Substitutions in an antibody Fv against Leptospiraceae LEPBI_I0950

The starting design was an antibody Fv modelled against LEPBI_I0950, a putative regulatory protein from Leptospiraceae. Every structure and outcome described here was computed, and none was measured.

Target sequence: MSSFPVLNVGFSNVVFVSKILTILLADSAGAKRLRTEAKSENRLIDATCGRKTRSVLVLESGHILLSAIRPESLSKRLETGDNHIGEGEEESED

Starting Fv: VH: QVQLQESGPELVKPGASVKISCKASGYTFTGYFMSWVKQSNGKSLEWIGIILPISSNANYNQKFKGKATLTVDQASSTAYMQLNSLTSEDSAVYYCVRHGSDEDGTDYWGQGTTLTVSS VL: DIVLTQSPSSIYASLGERVTLTCKASQDIDDYLNWFQQKPGKSPKTLIYRASNLADGVPSRFSGGGSGQDYSLTISSLEFEDIGIYYCLQNYKAPLTFGGGTRLEIK

This is the structural model for those sequences.
Amino acid sequence: MSSFPVLNVGFSNVVFVSKILTILLADSAGAKRLRTEAKSENRLIDATCGRKTRSVLVLESGHILLSAIRPESLSKRLETGDNHIGEGEEESED
Amino acid sequence: QVQLQESGPELVKPGASVKISCKASGYTFTGYFMSWVKQSNGKSLEWIGIILPISSNANYNQKFKGKATLTVDQASSTAYMQLNSLTSEDSAVYYCVRHGSDEDGTDYWGQGTTLTVSS
Amino acid sequence: DIVLTQSPSSIYASLGERVTLTCKASQDIDDYLNWFQQKPGKSPKTLIYRASNLADGVPSRFSGGGSGQDYSLTISSLEFEDIGIYYCLQNYKAPLTFGGGTRLEIK
Repeated sequence: MSSFPVLNVGFSNVVFVSKILTILLADSAGAKRLRTEAKSENRLIDATCGRKTRSVLVLESGHILLSAIRPESLSKRLETGDNHIGEGEEESED
Repeated sequence: QVQLQESGPELVKPGASVKISCKASGYTFTGYFMSWVKQSNGKSLEWIGIILPISSNANYNQKFKGKATLTVDQASSTAYMQLNSLTSEDSAVYYCVRHGSDEDGTDYWGQGTTLTVSS
Repeated sequence: DIVLTQSPSSIYASLGERVTLTCKASQDIDDYLNWFQQKPGKSPKTLIYRASNLADGVPSRFSGGGSGQDYSLTISSLEFEDIGIYYCLQNYKAPLTFGGGTRLEIK
């Protein structure tokens, strides 16, 4: 078991793992409310580059980050420390 | 409304460097990816790279590593692209592009900056 | 790199005609294909995102379709203002890549 200090959330952009409160499925009602609220308050970070949102990351700062990388792929990156798991998701995958 | 205003045309000599700016307005600058695109001969399009302003982290097309450097100034909502060691092959129109979201995937393009490299 | 091949390279069509442009990707890109228009002397304008979604302010005579590797842009009734070059763009995988363009002219 290992953890990396950073998690790649798309196009080589990273967040510090210690700053992540939770990772939500994008389709959940909670995630939808959080992203709507964050957008209206200028706390939204869209790291999807126009691709489908798969994960919603709730950050310690109150920012909400949208990623096109699936939660299971992000979880696996956290478990293994391999920030390339989910082949292609960080660049162009839904 | 999203607007991207690029700096004006540049006429430069081979071997010089140039820094092109892209001032953004009408949206939260720090929260969306921005790309730079080269258009050669009024037709051929190539992606240079992408930057996320809140992190200032850039990712480059391998073809442009060493040629282009992408930066931002969050305070002025301005993105920059520096091109080094200019040759006639760098003569082109350069666009900044603010990428859309999943809800509205519309990309917005700057008006373009014409670069002419001439001896 | 993902190659996008547009065809035909040029279209000559009459006003009111239905026009269809195609873009073929060298691999499955899961609908991550955008279309944009560039009128002579102007900057590009996005028409379609994610294969079939109409961008804001784009006339409803434009539509996008296809899936997998094969995508199309349709203009249901050609208007004079539609003259220009049409490009496809994939944002499935870096590097982002563009088609070679289709030139549309009115005869």

Numbering is sequential along each chain, and binder residues are marked VH or VL. The Fv straddled two target loops. VH F33 and CDR-H2 gathered around target F11 to N13, while CDR-H3 and VL gripped target C49 to T53, largely through backbone hydrogen bonds. VH D102 and E103 formed salt bridges with target helix residue R35. Each round modified the parent sequence, the best design up to that point, and was compared with it.

1. The opening round combined VL Y32->D and VL K93->R. The CDR-L1 tyrosine had rested against target R51 and hydrogen-bonded to the K52 backbone; the CDR-L3 lysine had no consistent partner. The score was essentially unchanged, and the parent stayed. The aspartate kept the R51 contact without the hydrogen bond, and the arginine only grazed the target's acidic tail. The aromatic ring appeared dispensable.

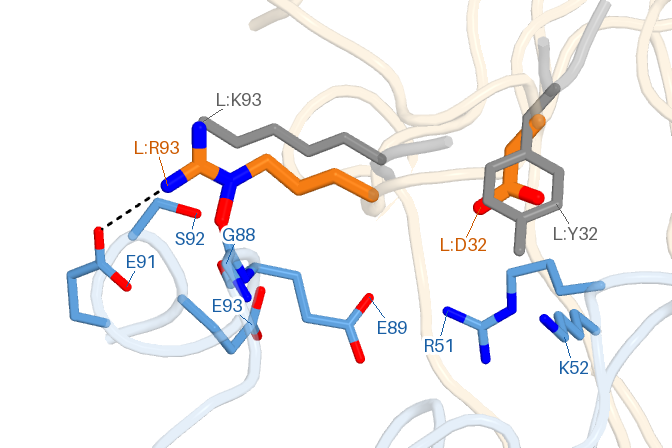
VL Y32->D and K93->R near target R51, K52 and E91, with old side chains gray, new ones orange and target residues blue. The close-ups each come from a single predicted structure, whose polar contacts are dashed; the text follows the consensus of the predictions, so the two can differ.

2. VL Y32->W enlarged the ring beside target R51 and K52. It underperformed badly in silico and was dropped. No reliable binding mode emerged, possibly because the rigid indole was too bulky for this spot.

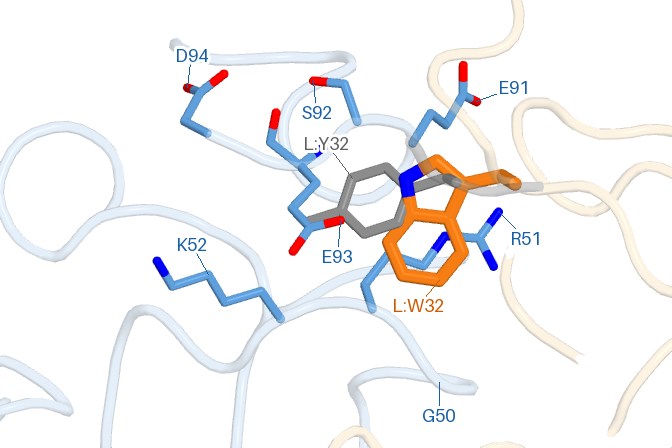
VL Y32->W beside target G50, R51 and K52.

3. VH F33->Q and VH D102->K came together. The CDR-H1 phenylalanine had touched target F11, N13, A47 and C49, and the CDR-H3 aspartate had bound R35 and T53. A large predicted loss ruled the pair out. The Fv could not be placed with certainty; removing a hydrophobic anchor or putting a positive charge near target R35 could each explain that.

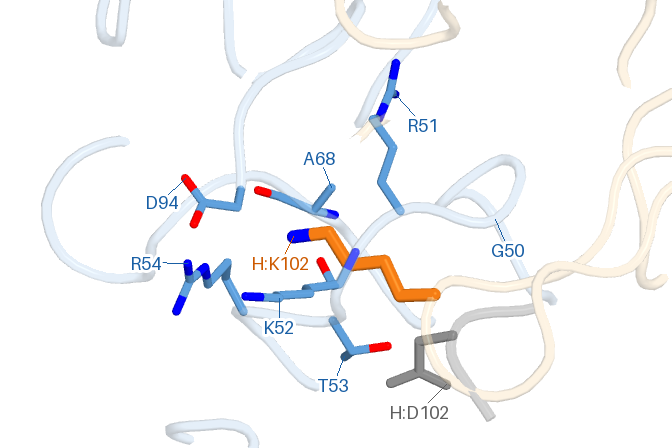
VH D102->K laid onto the parent's pose, near target K52, T53 and R54.

4. VH Y32->I replaced a ring lying against target D46, while VL Y32->K replaced the one against R51. The variant scored level with the parent, which was retained. The isoleucine only brushed D46, and the lysine still met R51. Evidently VL position 32 could accept a flexible side chain of either charge.

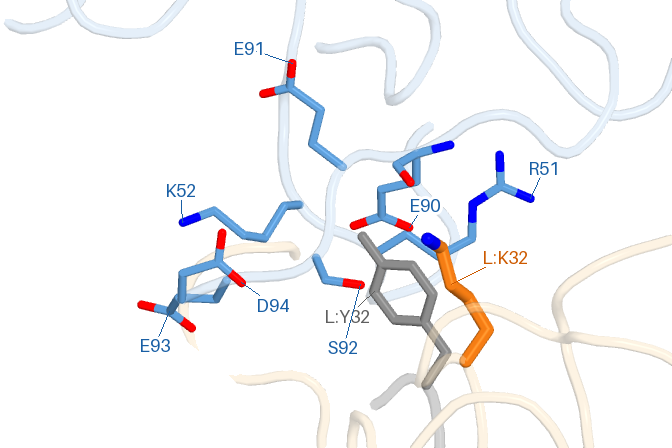
VL Y32->K near target R51, K52 and the acidic tail.

5. VH I54->V shortened a CDR-H2 side chain touching target I45, and VL A94->T enlarged a CDR-L3 one touching F11. Predicted affinity hardly moved, and neither was kept. Both contacts survived, suggesting some latitude in size.

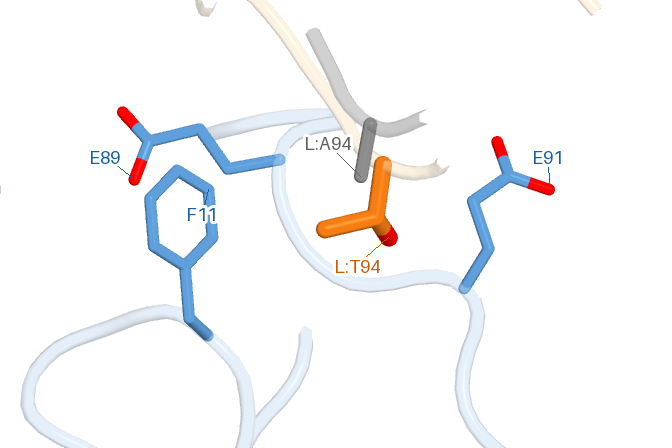
VL A94->T with target F11, E89 and E91.

6. VL D30->G removed a CDR-L1 acid close to the like-charged target D94, and VL Y32->W again replaced the tyrosine at R51. The pair was far inferior by the score and was discarded. The docking was uncertain, as with tryptophan alone, so little could be learned about the glycine.

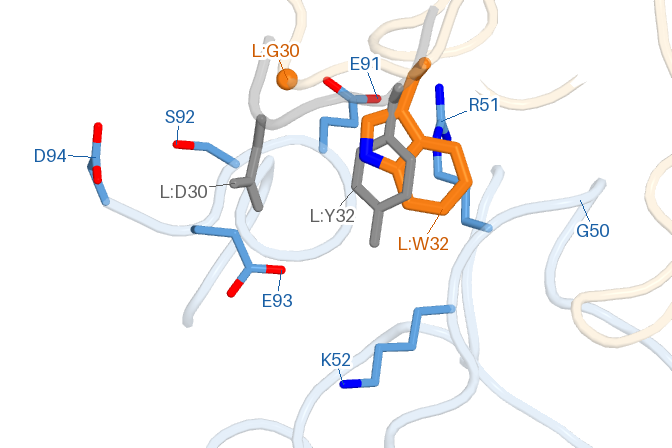
VL D30->G and Y32->W near target R51, K52 and D94.

7. VL K93->G deleted a side chain with no lasting target contact. The result was a computational tie, leaving the parent in place. Glycine found no partner either, so this side chain probably contributed little.

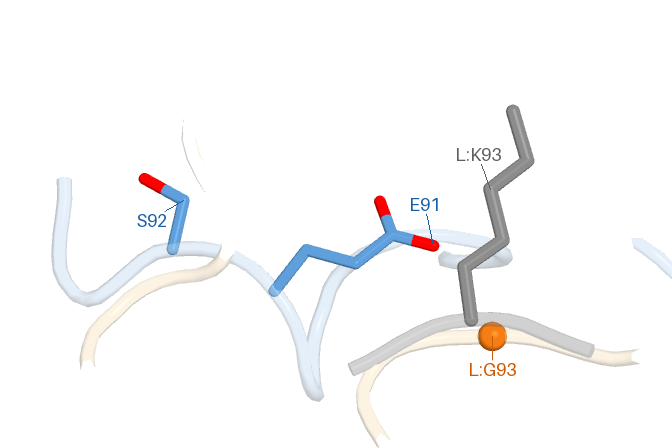
VL K93->G near target E91 and S92.

8. VH G31->K was paired with VL R50->L. The CDR-H1 glycine had shared a backbone hydrogen bond with target D46, and the CDR-L2 arginine had bonded to the G50 backbone. The pair was expected to enhance affinity and became the parent sequence. The lysine hydrogen-bonded to target N42, which VH T28 released, and the leucine leaned against K52. VH N59 gained a bond to target S12, and VH D102 reached D46 and L66. This resettling may have supplied the gain, but neither substitution could be credited alone.

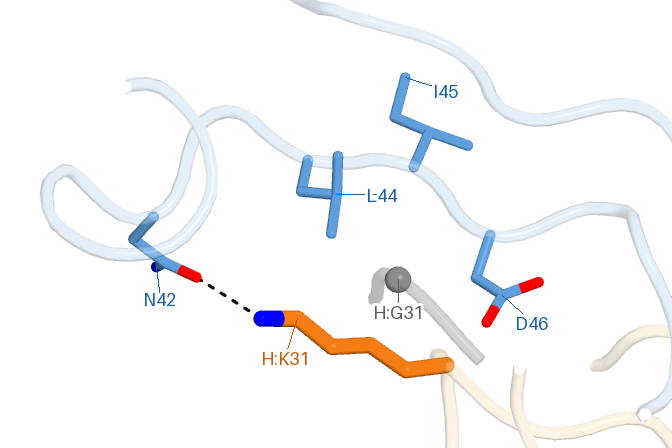
VH G31->K near target N42, L44, I45 and D46.

9. VH K31->T replaced the lysine bonded to target N42, alongside VL Y32->D at the ring now lying against R51 and K52. This outperformed the parent in silico, and both were carried forward. The threonine only skimmed target D46, whereas the aspartate touched R51, bonded to the K52 backbone and formed a salt bridge with R54. An acid plausibly suited this basic patch, although the same substitution had brought no gain in round 1, with a different parent and partner.

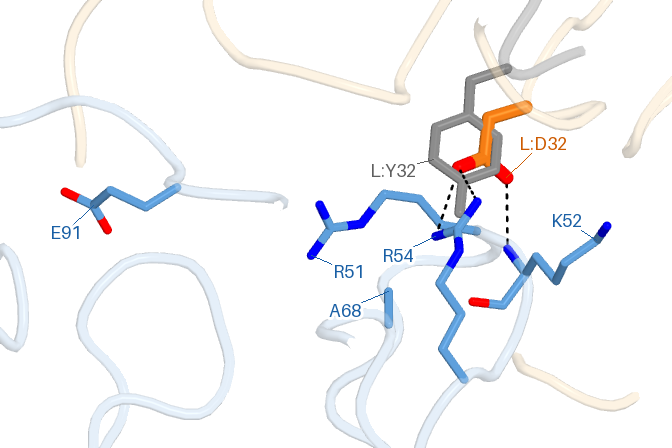
VL Y32->D among target R51, K52 and R54.

10. VH F33->W and VH G100->K added bulk at the phenylalanine touching target F11, A47 and C49 and the CDR-H3 glycine bonded to the G50 backbone. The predicted loss was large, and both were rejected. The Fv shifted: tryptophan kept C49 and bonded to the D46 backbone but left F11, as did VH I50, while lysine still bonded to G50. Crowding by either newcomer probably disturbed the fit around target F11.

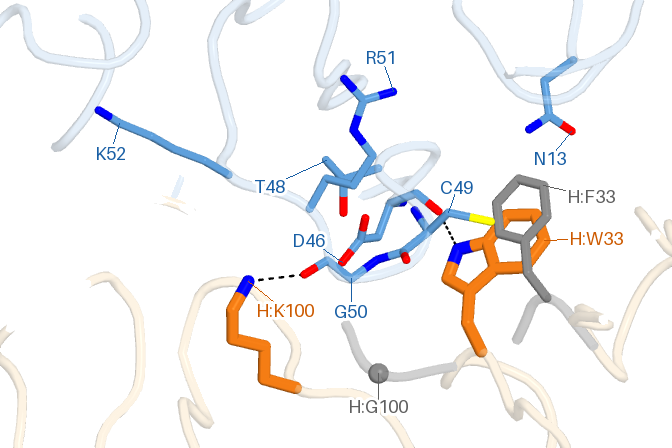
VH F33->W and G100->K near target D46, C49 and G50.

11. In CDR-L3, VL N91->D changed a residue contacting target R51, and VL A94->G removed a methyl group now against E89 and E90. The variant underperformed by a wide margin and was set aside. With no dependable model of the complex, the cause remained unclear, though proximity to an arginine had not guaranteed a benefit from an acid.

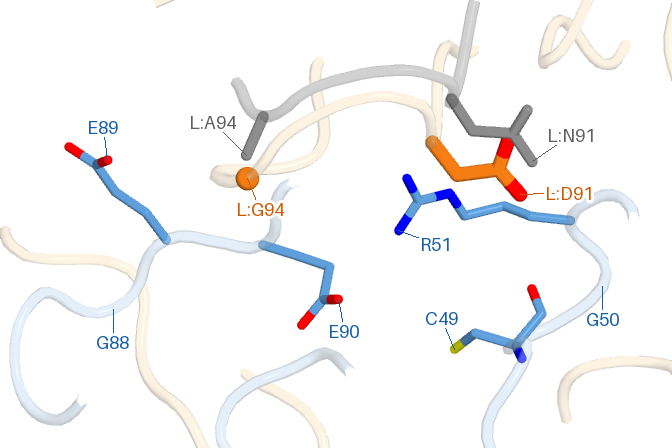
VL N91->D and A94->G near target R51, E89 and E90.

12. VH E103->R and VL D30->A targeted two acids, the first now paired with target K39 and the second with K52, R54 and R70. They were expected to reduce affinity sharply, so the parent stood. The binding orientation became uncertain, consistent with losing charge complementarity at either site or both.

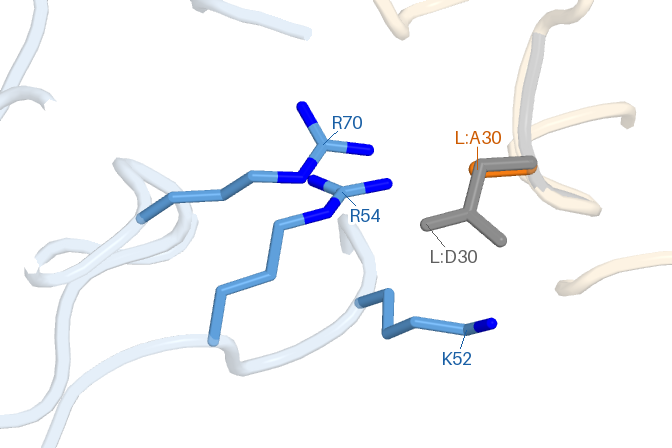
VL D30->A laid onto the parent's pose, with target K52, R54 and R70.

13. VL L50->R restored the original residue where leucine had rested against target R51 and K52. It was superior by the score and became the parent sequence. Arginine kept those contacts and recovered the hydrogen bond to the G50 backbone, which seemingly outweighed the nearby positive charge and the loss of a VL D31 salt bridge to target K52. In hindsight, leucine may simply have been a passenger in round 8.

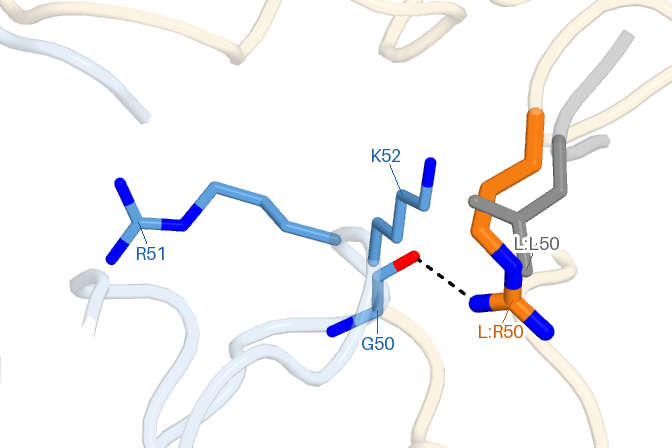
VL L50->R beside target G50, R51 and K52.

14. VH I50->Y put a ring in place of the CDR-H2 isoleucine against target F11. A large predicted loss followed, and isoleucine stayed. Tyrosine still touched F11, but VH L52 and S55 lost target N13, and VL D30 lost a backbone bond to R54. The larger side chain probably wedged the surfaces apart.

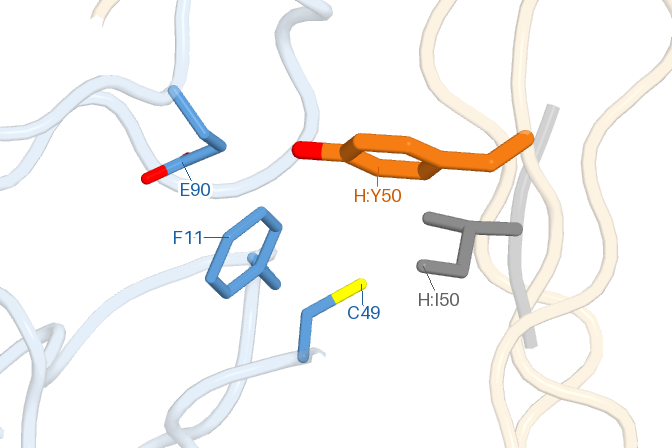
VH I50->Y with target F11, C49 and E90.

15. VH S55->D replaced a CDR-H2 serine hydrogen-bonded to target N13. The score showed no real difference, and the parent was kept. Aspartate scarcely reached N13, and VH L52 and N57 also let go of it. These contacts therefore looked peripheral, and their loss alone was unlikely to explain round 14.

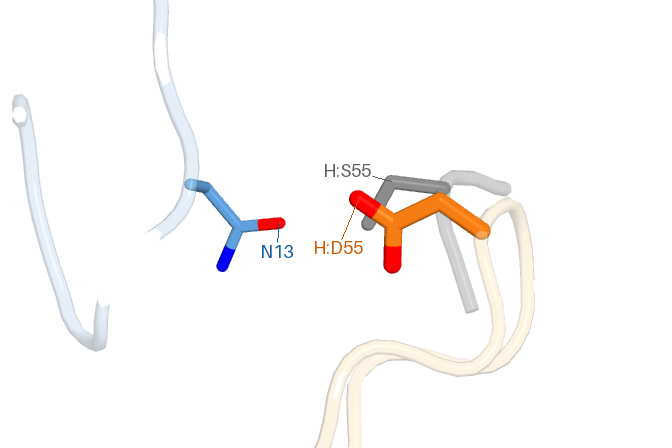
VH S55->D beside target N13.

16. VL Y92->R exchanged a CDR-L3 ring lying against target R54. It was plainly inferior by the score and was not adopted. Arginine formed a salt bridge with target E93 and a backbone bond to R51, but sat close to R54. The Fv moved, costing VH N59 its bond to target S12 and VH D102 its hold on D46 and L66. Charge repulsion may have driven the shift.

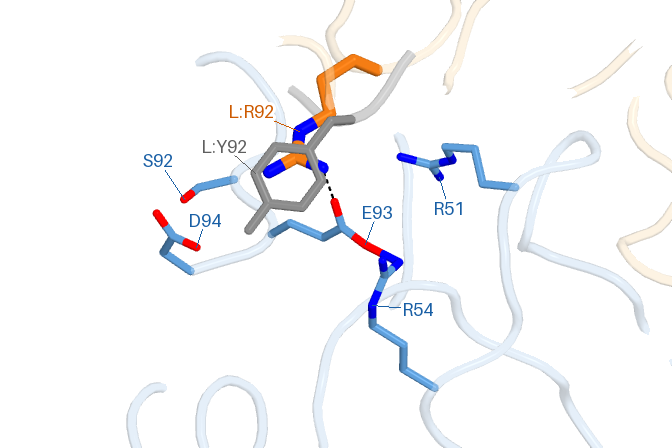
VL Y92->R near target R51, R54 and E93.

The best design was that of round 13. It differed from the start only by VH G31->T and VL Y32->D, yet showed a large predicted gain and a confidently modelled interface.

Final Fv: VH: QVQLQESGPELVKPGASVKISCKASGYTFTTYFMSWVKQSNGKSLEWIGIILPISSNANYNQKFKGKATLTVDQASSTAYMQLNSLTSEDSAVYYCVRHGSDEDGTDYWGQGTTLTVSS VL: DIVLTQSPSSIYASLGERVTLTCKASQDIDDDLNWFQQKPGKSPKTLIYRASNLADGVPSRFSGGGSGQDYSLTISSLEFEDIGIYYCLQNYKAPLTFGGGTRLEIK

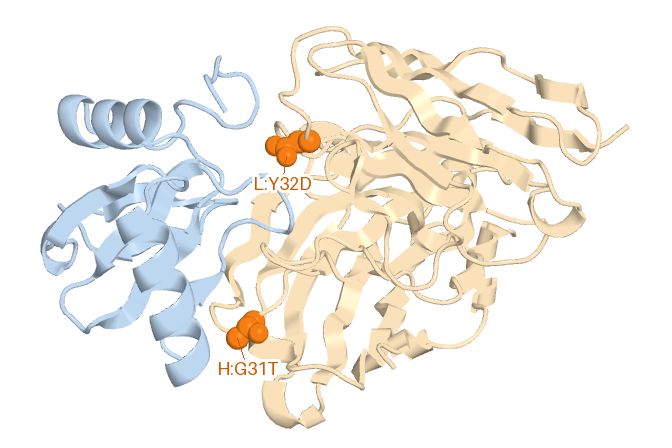
The final complex, with the target pale blue, the binder pale orange and side chains that differ from the start as orange spheres.

For this target, the predictions favor a snug hydrophobic fit around F11 and C49, supplied by VH F33 and I50. They favor acids facing the basic residues: VH D102 and E103 toward target R35 and K39, and VL D30 and D32 toward K52, R54 and R70. The target G50 backbone is well served by VH G100 and the long hydrogen-bond donor VL R50, while VL N91 and Y92 offer neutral surfaces to R51 and R54. VH I54, VH S55 and VL K93 appear more forgiving. The predictions disfavor tyrosine at VH 50, tryptophan at VL 32 and arginine at VL 92. On the less direct evidence of paired substitutions, they also caution against adding bulk at VH 33 and 100, altering VL N91 and A94 together, and removing or reversing the acids that meet the target's positive surface.